Biochemist: The target is a sensory rhodopsin transducer, with this sequence: MNKPIGQTRWAIAEGYIPSWGNGPEPQFTSHETACMLNTSDQDAHVEITIYFSDKEPVGPYRVTVPPRRTLHLRFNDLTDPEPIPRDTDYGSVFESDVPIVVQHTRLDSRQSENALLSTIAYGSND

The starting design is an 84-residue minibinder: HSGKIFPEKYKEFIQAIGRNMERQIQEAKEQGQEFLIKIALEEEIRDVAEYVGFDEKEFDKEFKKAKNADELIALVRLIMEYLN

A model of the two together, with the target as the first chain:
Amino acid sequence: MNKPIGQTRWAIAEGYIPSWGNGPEPQFTSHETACMLNTSDQDAHVEITIYFSDKEPVGPYRVTVPPRRTLHLRFNDLTDPEPIPRDTDYGSVFESDVPIVVQHTRLDSRQSENALLSTIAYGSND
Amino acid sequence: HSGKIFPEKYKEFIQAIGRNMERQIQEAKEQGQEFLIKIALEEEIRDVAEYVGFDEKEFDKEFKKAKNADELIALVRLIMEYLN
Repeated sequence: MNKPIGQTRWAIAEGYIPSWGNGPEPQFTSHETACMLNTSDQDAHVEITIYFSDKEPVGPYRVTVPPRRTLHLRFNDLTDPEPIPRDTDYGSVFESDVPIVVQHTRLDSRQSENALLSTIAYGSND
Repeated sequence: HSGKIFPEKYKEFIQAIGRNMERQIQEAKEQGQEFLIKIALEEEIRDVAEYVGFDEKEFDKEFKKAKNADELIALVRLIMEYLN
């Protein structure tokens, strides 16, 4: 049995979704994406909590990453329990019942030459 | 490639996105992070492919085959040819 890659807790310390952009829609609407990889043989049940500088956190948002698959989740598409507000700084915390890998991609289509940014999230097993 | 017409402003925007992708992939190659950048950019490259009319099944096949930065850049360039 191969040990799954990753950790069960992750954070992306910064997030921001502009309410406008200059790219063709819907593909190039300004967006934030959580890129999740599940190398295990089990579903990864992931809970996401959104943190703000000036109000209580919101969550959990729930998503399942199938075994041996990736899942790319636009934060823009989250609605339950509520949409993530636009034009607002936030952070996110991910908790998974099996180890996963989390990366973060941003497309800020208010400009084009430097619109894309990607980082690895901070992982923890605590 | 044939048949789809792109507004000039969006063509320029997509071309800039492609250049940005190539820069990030090249930087990841230099840092030994090719696997990570491939995962991070997968859906962004797929969004470009979808917009320009690159076949979805062909994208899945070619993306899976791209094992390193040079092959991933080649795929981005192949997709960008559809803007012409």

How does it sit?

Structural biologist: Two helices make the contacts. The first lies along target loops, with binder Phe13 against target Pro24 and Phe28, and binder Arg19 and Arg23 pairing with target Glu113. The second crosses the target's strands at His31, His72 and Gln103. All structures and outcomes here come from prediction, with nothing measured in a laboratory.

Biochemist: Our first candidate has valine in place of Ile17 and phenylalanine in place of Ala40. How does it fare?

Structural biologist: Predicted affinity is lower, and no reliable pose emerges. Ile17 only grazes the target, while Ala40's backbone hydrogen-bonds to target Thr105. A ring may crowd that close approach, though either mutation could be responsible.

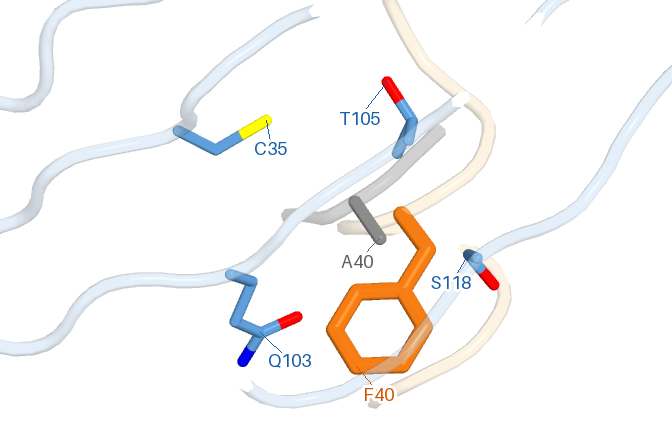
Phenylalanine in place of Ala40 near target Gln103 and Thr105, with the old side chain gray, the new orange and target residues blue. Each close-up shows one of several predicted models, with close polar atoms joined by dashes; some don't hold up in repeat predictions, and the text doesn't count them.

Biochemist: What about asparagine in place of Phe13, with aspartate in place of Glu43?

Structural biologist: The modelled interaction gets much weaker, with no dependable placement. Phe13 covers target Gly23, Pro24, Phe28, Ser109 and Ser112, a patch that probably suits a small amide poorly. Shortening Glu43, which rests on target His72, may also contribute.

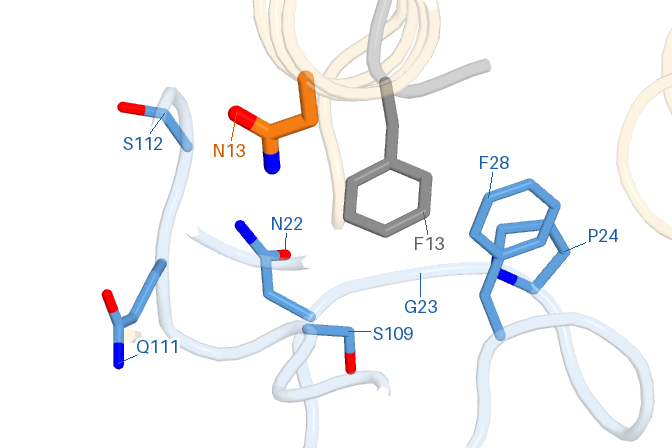
Asparagine in place of Phe13, with target Pro24, Phe28 and Ser112.

Biochemist: And aspartate in place of Phe13, with leucine in place of Glu50?

Structural biologist: The calculation strongly disfavors them, leaving the pose uncertain. Burying a charge against the target's proline and phenylalanine is plausibly costly, although Glu50's contact with target Gln27 is also at stake.

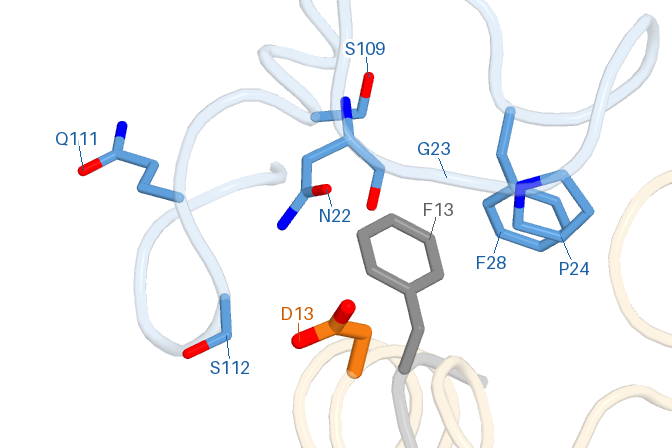
Aspartate in place of Phe13, with target Gly23, Pro24 and Phe28.

Biochemist: Methionine in place of Ile17, and glutamate in place of Leu36?

Structural biologist: The pair is expected to hurt. Met17 reaches target Phe28 and Leu107, and Glu36 keeps leucine's contacts with target Gln103. However, binder Ile14 leaves target Pro24 and binder Glu44 stops leaning on target His31, which may outweigh the gains.

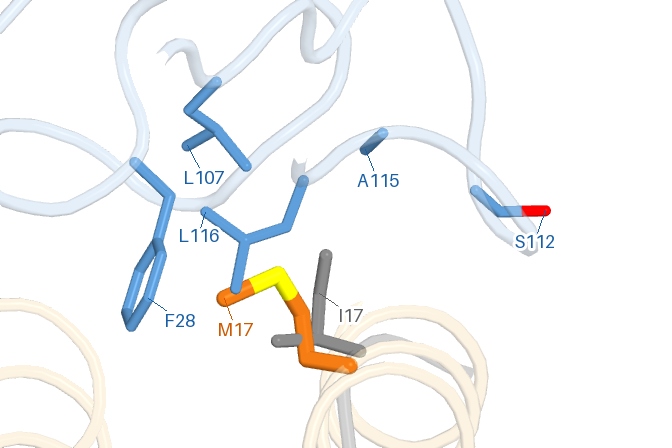
Methionine in place of Ile17, with target Phe28 and Leu107.

Biochemist: Glutamate in place of Gln24, and proline in place of Glu43?

Structural biologist: Predicted affinity is higher, so this becomes the parent sequence. Gln24 hydrogen-bonds to target Ser118 and the backbone of target Leu116; Glu24 instead engages both the side chain and backbone of Ser118, which suits a carboxylate. Pro43 stays against target His72, and binder Asn20 gains a bond to target Ala115's backbone. Neither mutation can take sole credit.

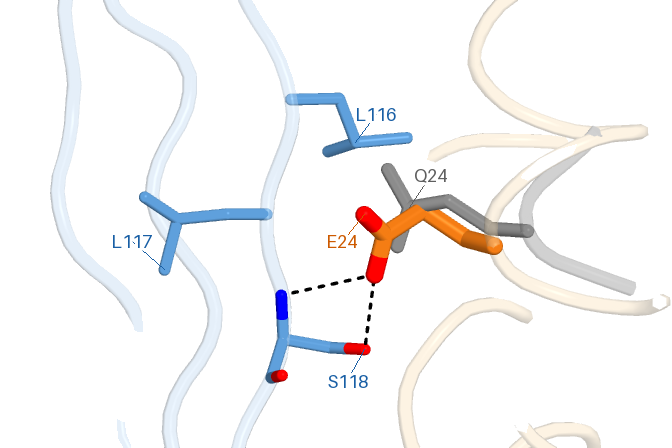
Glutamate in place of Gln24, with target Leu116 and Ser118.

Biochemist: How does lysine in place of Glu44 do?

Structural biologist: It is far inferior by the score. Lysine keeps the hydrogen bond to target His31 and adds others to Thr33 and Thr105, so lost contacts don't explain this. The site may prefer a negative charge.

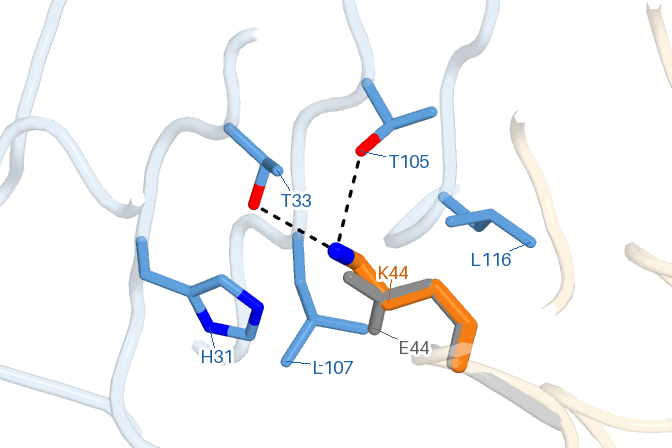
Lysine in place of Glu44, with target His31, Thr33 and Thr105.

Biochemist: Arginine in place of Asp47?

Structural biologist: Predicted affinity is essentially unchanged, and the parent stays. A salt bridge with target Arg74 gives way to neighboring like charges, perhaps offset by new hydrogen bonds to target His31 and the Gln27 backbone.

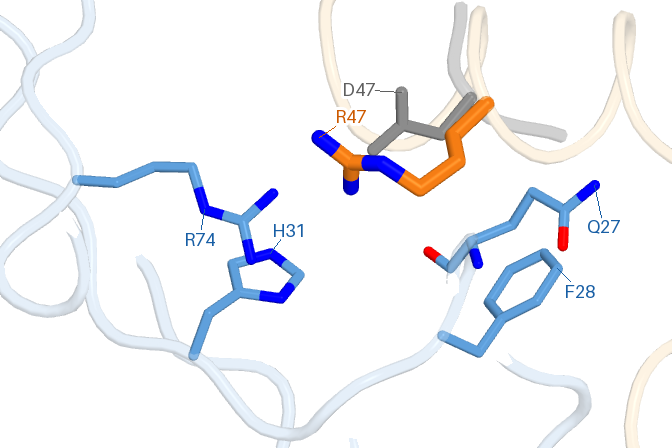
Arginine in place of Asp47, with target Gln27, His31 and Arg74.

Biochemist: Tyrosine in place of Glu24, plus phenylalanine in place of Ala40?

Structural biologist: The modelled interaction weakens sharply, and the binder has no trustworthy pose. The carboxylate that holds target Ser118 is gone. Both candidates with Phe40 do poorly, suggesting little room beside target Gln103, though neither isolates it.

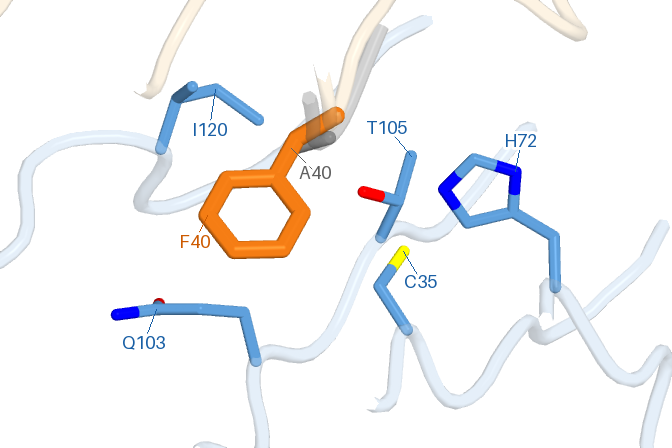
Phenylalanine in place of Ala40, with target Cys35, Gln103 and Thr105.

Biochemist: Arginine in place of Ile17, and glutamate in place of Ile39?

Structural biologist: These are heavily disfavored by the calculation, with no convincing arrangement. Ile17 lies near target Leu107, and Ile39's backbone bonds to target His72. Charges may be hard to accommodate at either spot.

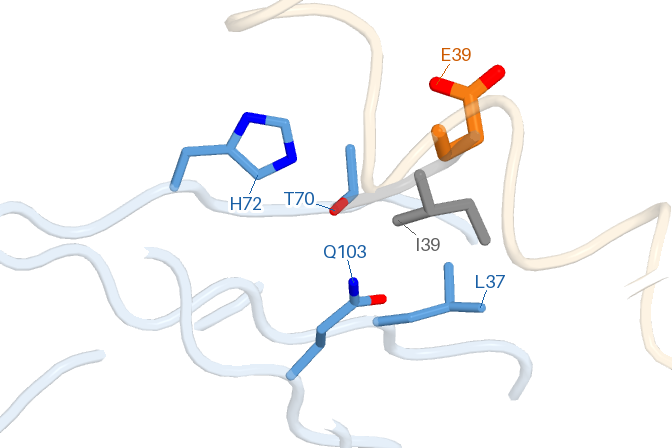
Glutamate in place of Ile39, with target Leu37, Thr70 and His72.

Biochemist: Alanine in place of Ile39, with leucine in place of Glu44?

Structural biologist: Predicted affinity drops. Ala39 keeps the backbone bond to target His72. Leu44 touches target Phe28 and Leu116 but cannot hydrogen-bond to His31, a possible cause of the decline.

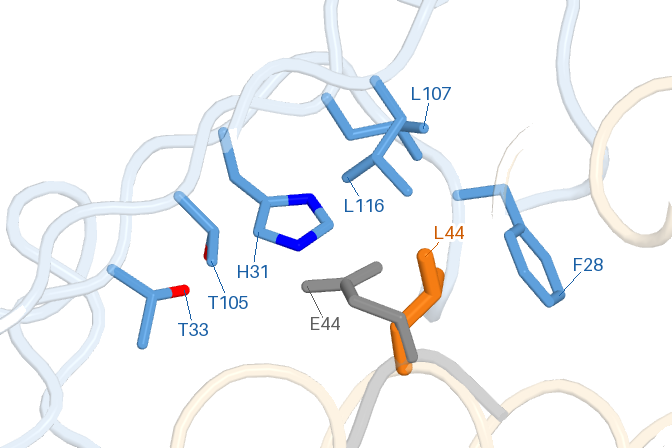
Leucine in place of Glu44, with target Phe28, His31 and Leu116.

Biochemist: Tryptophan in place of Phe35?

Structural biologist: The calculation is about neutral, so it isn't kept. The larger ring reaches target Ile5 as well as Leu37, but binder Leu36 loses its bond to target Gln103, and Glu24 loses one to target Ser118. These changes may cancel.

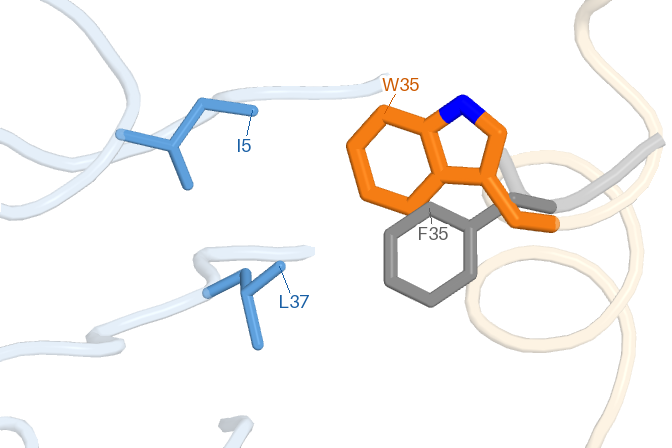
Tryptophan in place of Phe35, with target Ile5 and Leu37.

Biochemist: Leucine in place of Phe13, and tyrosine in place of Leu41?

Structural biologist: The modelled interaction holds roughly level, and the parent stands. Leu13 retains only target Ser112, while binder Ile17 settles against target Phe28, Leu107 and Leu116, perhaps compensating. Tyr41 trades target Leu116 for Thr105 and Ser118. In this pairing, position 13 manages with a smaller hydrophobic side chain.

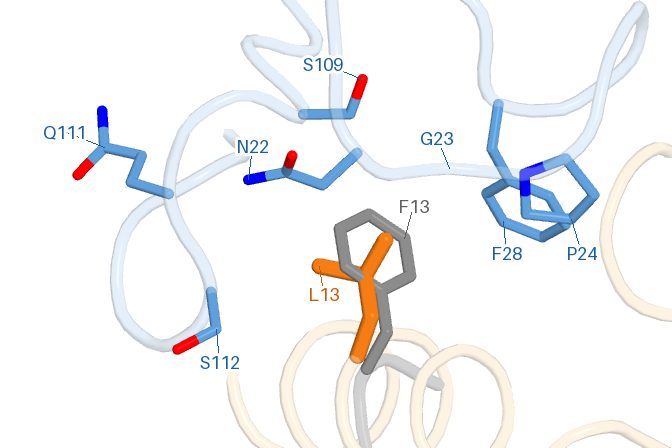
Leucine in place of Phe13, with target Pro24, Phe28 and Ser112.

Biochemist: Arginine in place of Gln33?

Structural biologist: That is expected to help, and it joins the parent sequence. Gln33, on the second helix, has no lasting target contact, and arginine merely brushes target Gln103, so the contacts leave this gain unexplained.

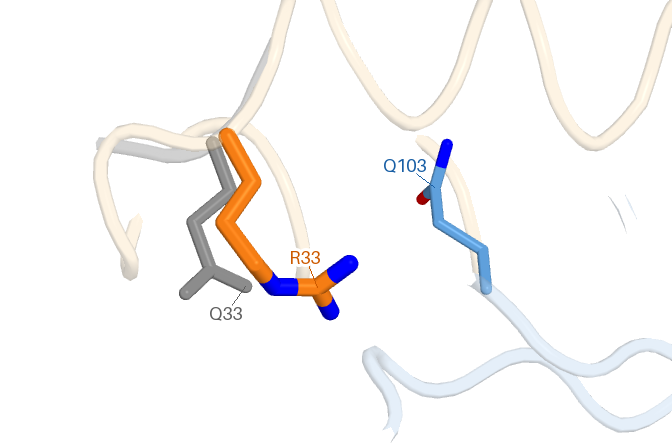
Arginine in place of Gln33, with target Gln103.

Biochemist: Tryptophan in place of Phe35, together with asparagine in place of Asp47?

Structural biologist: The modelled interaction gets stronger, and both carry forward. Trp35 again adds target Ile5. Asn47 gives up the salt bridge to target Arg74 but hydrogen-bonds to the Gln27 backbone, as an amide donor can. Tryptophan alone is neutral in the earlier parent, which points toward asparagine or the combination.

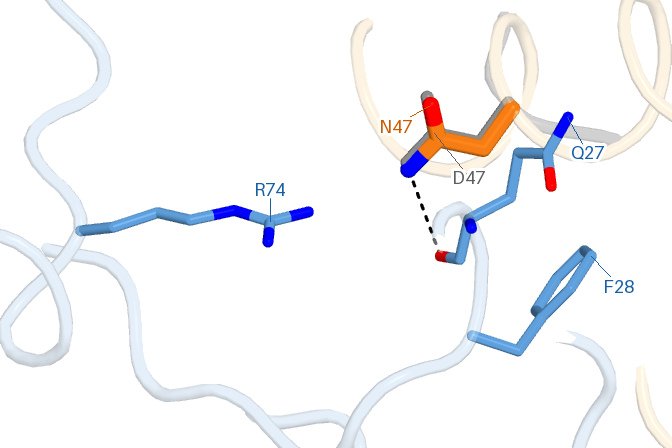
Asparagine in place of Asp47, with target Gln27, Phe28 and Arg74.

Biochemist: Serine in place of Leu36?

Structural biologist: Predicted affinity falls steeply, and the pose becomes uncertain. Leu36 rests on target Gln103 and bonds to it through the backbone. Serine could offer the same bond, so the missing side-chain bulk probably matters.

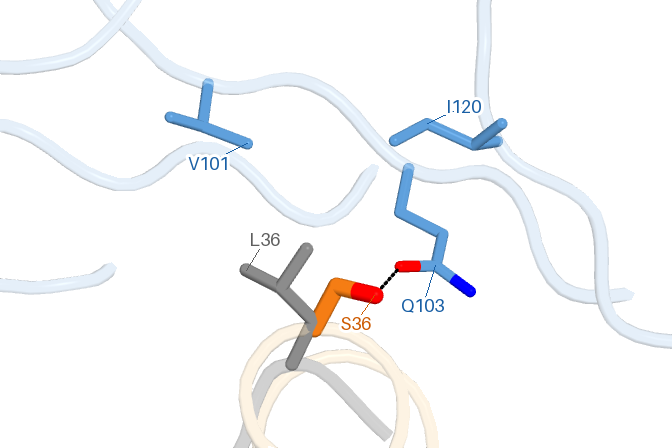
Serine in place of Leu36, with target Val101, Gln103 and Ile120.

Biochemist: Arginine in place of Tyr10, and phenylalanine in place of Asn20?

Structural biologist: This candidate is markedly inferior by the score. Arg10 keeps target Pro24 but loses Gly23. Phe20 lies along the target's Glu113 loop without asparagine's hydrogen bonds to the Ala115 and Leu116 backbone, possibly leaving those polar groups unsatisfied.

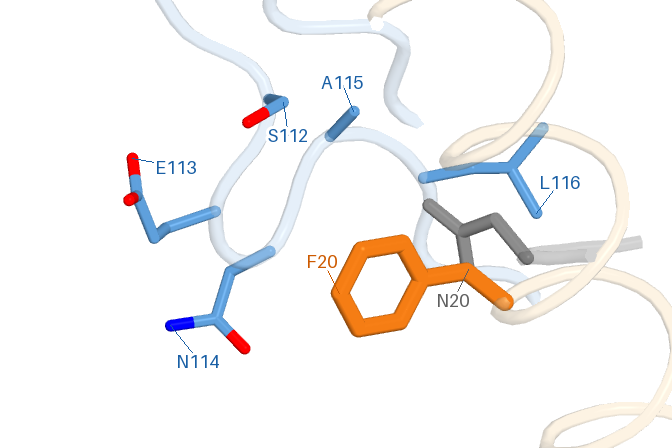
Phenylalanine in place of Asn20, with target Glu113, Ala115 and Leu116.

Biochemist: Glutamine in place of Asn20, with phenylalanine in place of Glu44?

Structural biologist: They are expected to hurt considerably. Gln20 preserves those backbone bonds, but binder Arg23 loses its hydrogen bonds to target Glu113 and Asn114. Phe44 adds nonpolar contact while surrendering the bond to target His31. Either loss could matter.

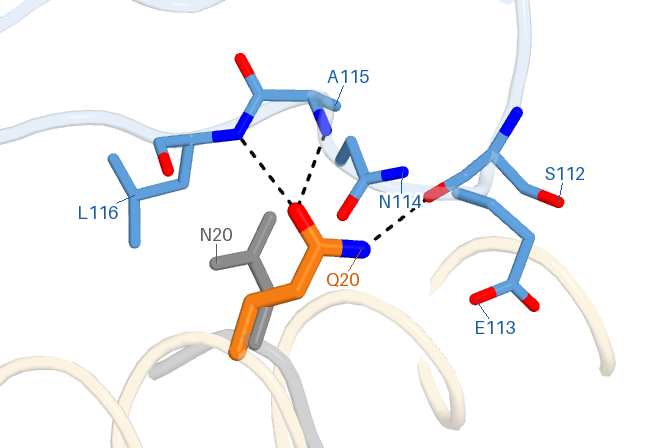
Glutamine in place of Asn20, with target Ser112, Ala115 and Leu116.

Biochemist: Glutamate in place of Arg19, and aspartate in place of Glu44?

Structural biologist: The modelled interaction gets far weaker. Charge reversal at 19 removes a salt bridge with target Glu113. Asp44 keeps its charge but loses target His31, suggesting that reach matters too, though the effects can't be separated.

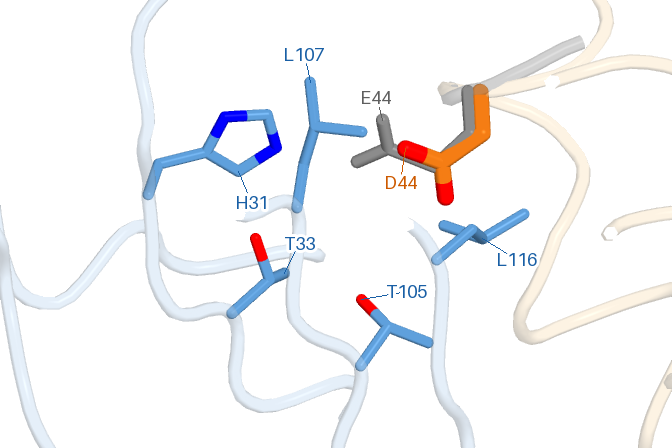
Aspartate in place of Glu44, with target His31 and Leu116.

Biochemist: Which design comes out best?

Structural biologist: The one carrying Glu24, Arg33, Trp35, Pro43 and Asn47, with a confidently modelled interface and far higher predicted affinity than the start: HSGKIFPEKYKEFIQAIGRNMEREIQEAKEQGREWLIKIALEPEIRNVAEYVGFDEKEFDKEFKKAKNADELIALVRLIMEYLN

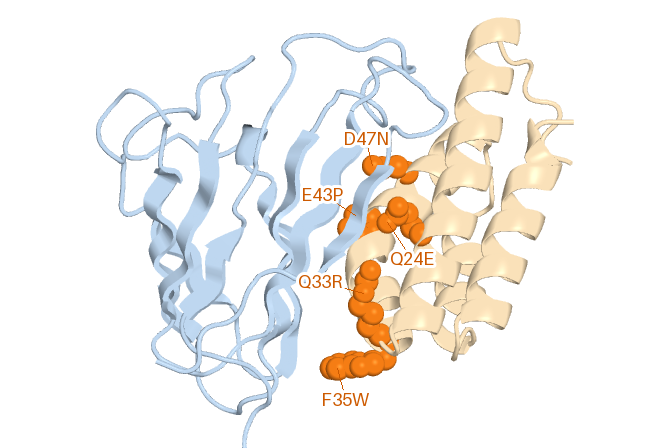
The final complex, with the target pale blue, the binder pale orange and side chains that differ from the start as orange spheres.

Biochemist: So what does this target want?

Structural biologist: On the first helix, the predictions favor a hydrophobic residue at 13 facing target Pro24 and Phe28, with Arg19, Asn20, Arg23 and Glu24 making polar contacts from target Glu113 through Ser118. On the second, they favor Trp35 over target Ile5 and Leu37, Leu36 and a small Ala40 against target Gln103, Glu44 reaching target His31, and Asn47 at target Gln27. Arg33 and Pro43 belong to the favored design for less obvious reasons.

The clearest things to avoid are serine at 36 and lysine at 44. Paired mutations also argue against polar residues at 13, a ring at 40 and other replacements for Glu44. Extra contacts alone do not guarantee higher predicted affinity.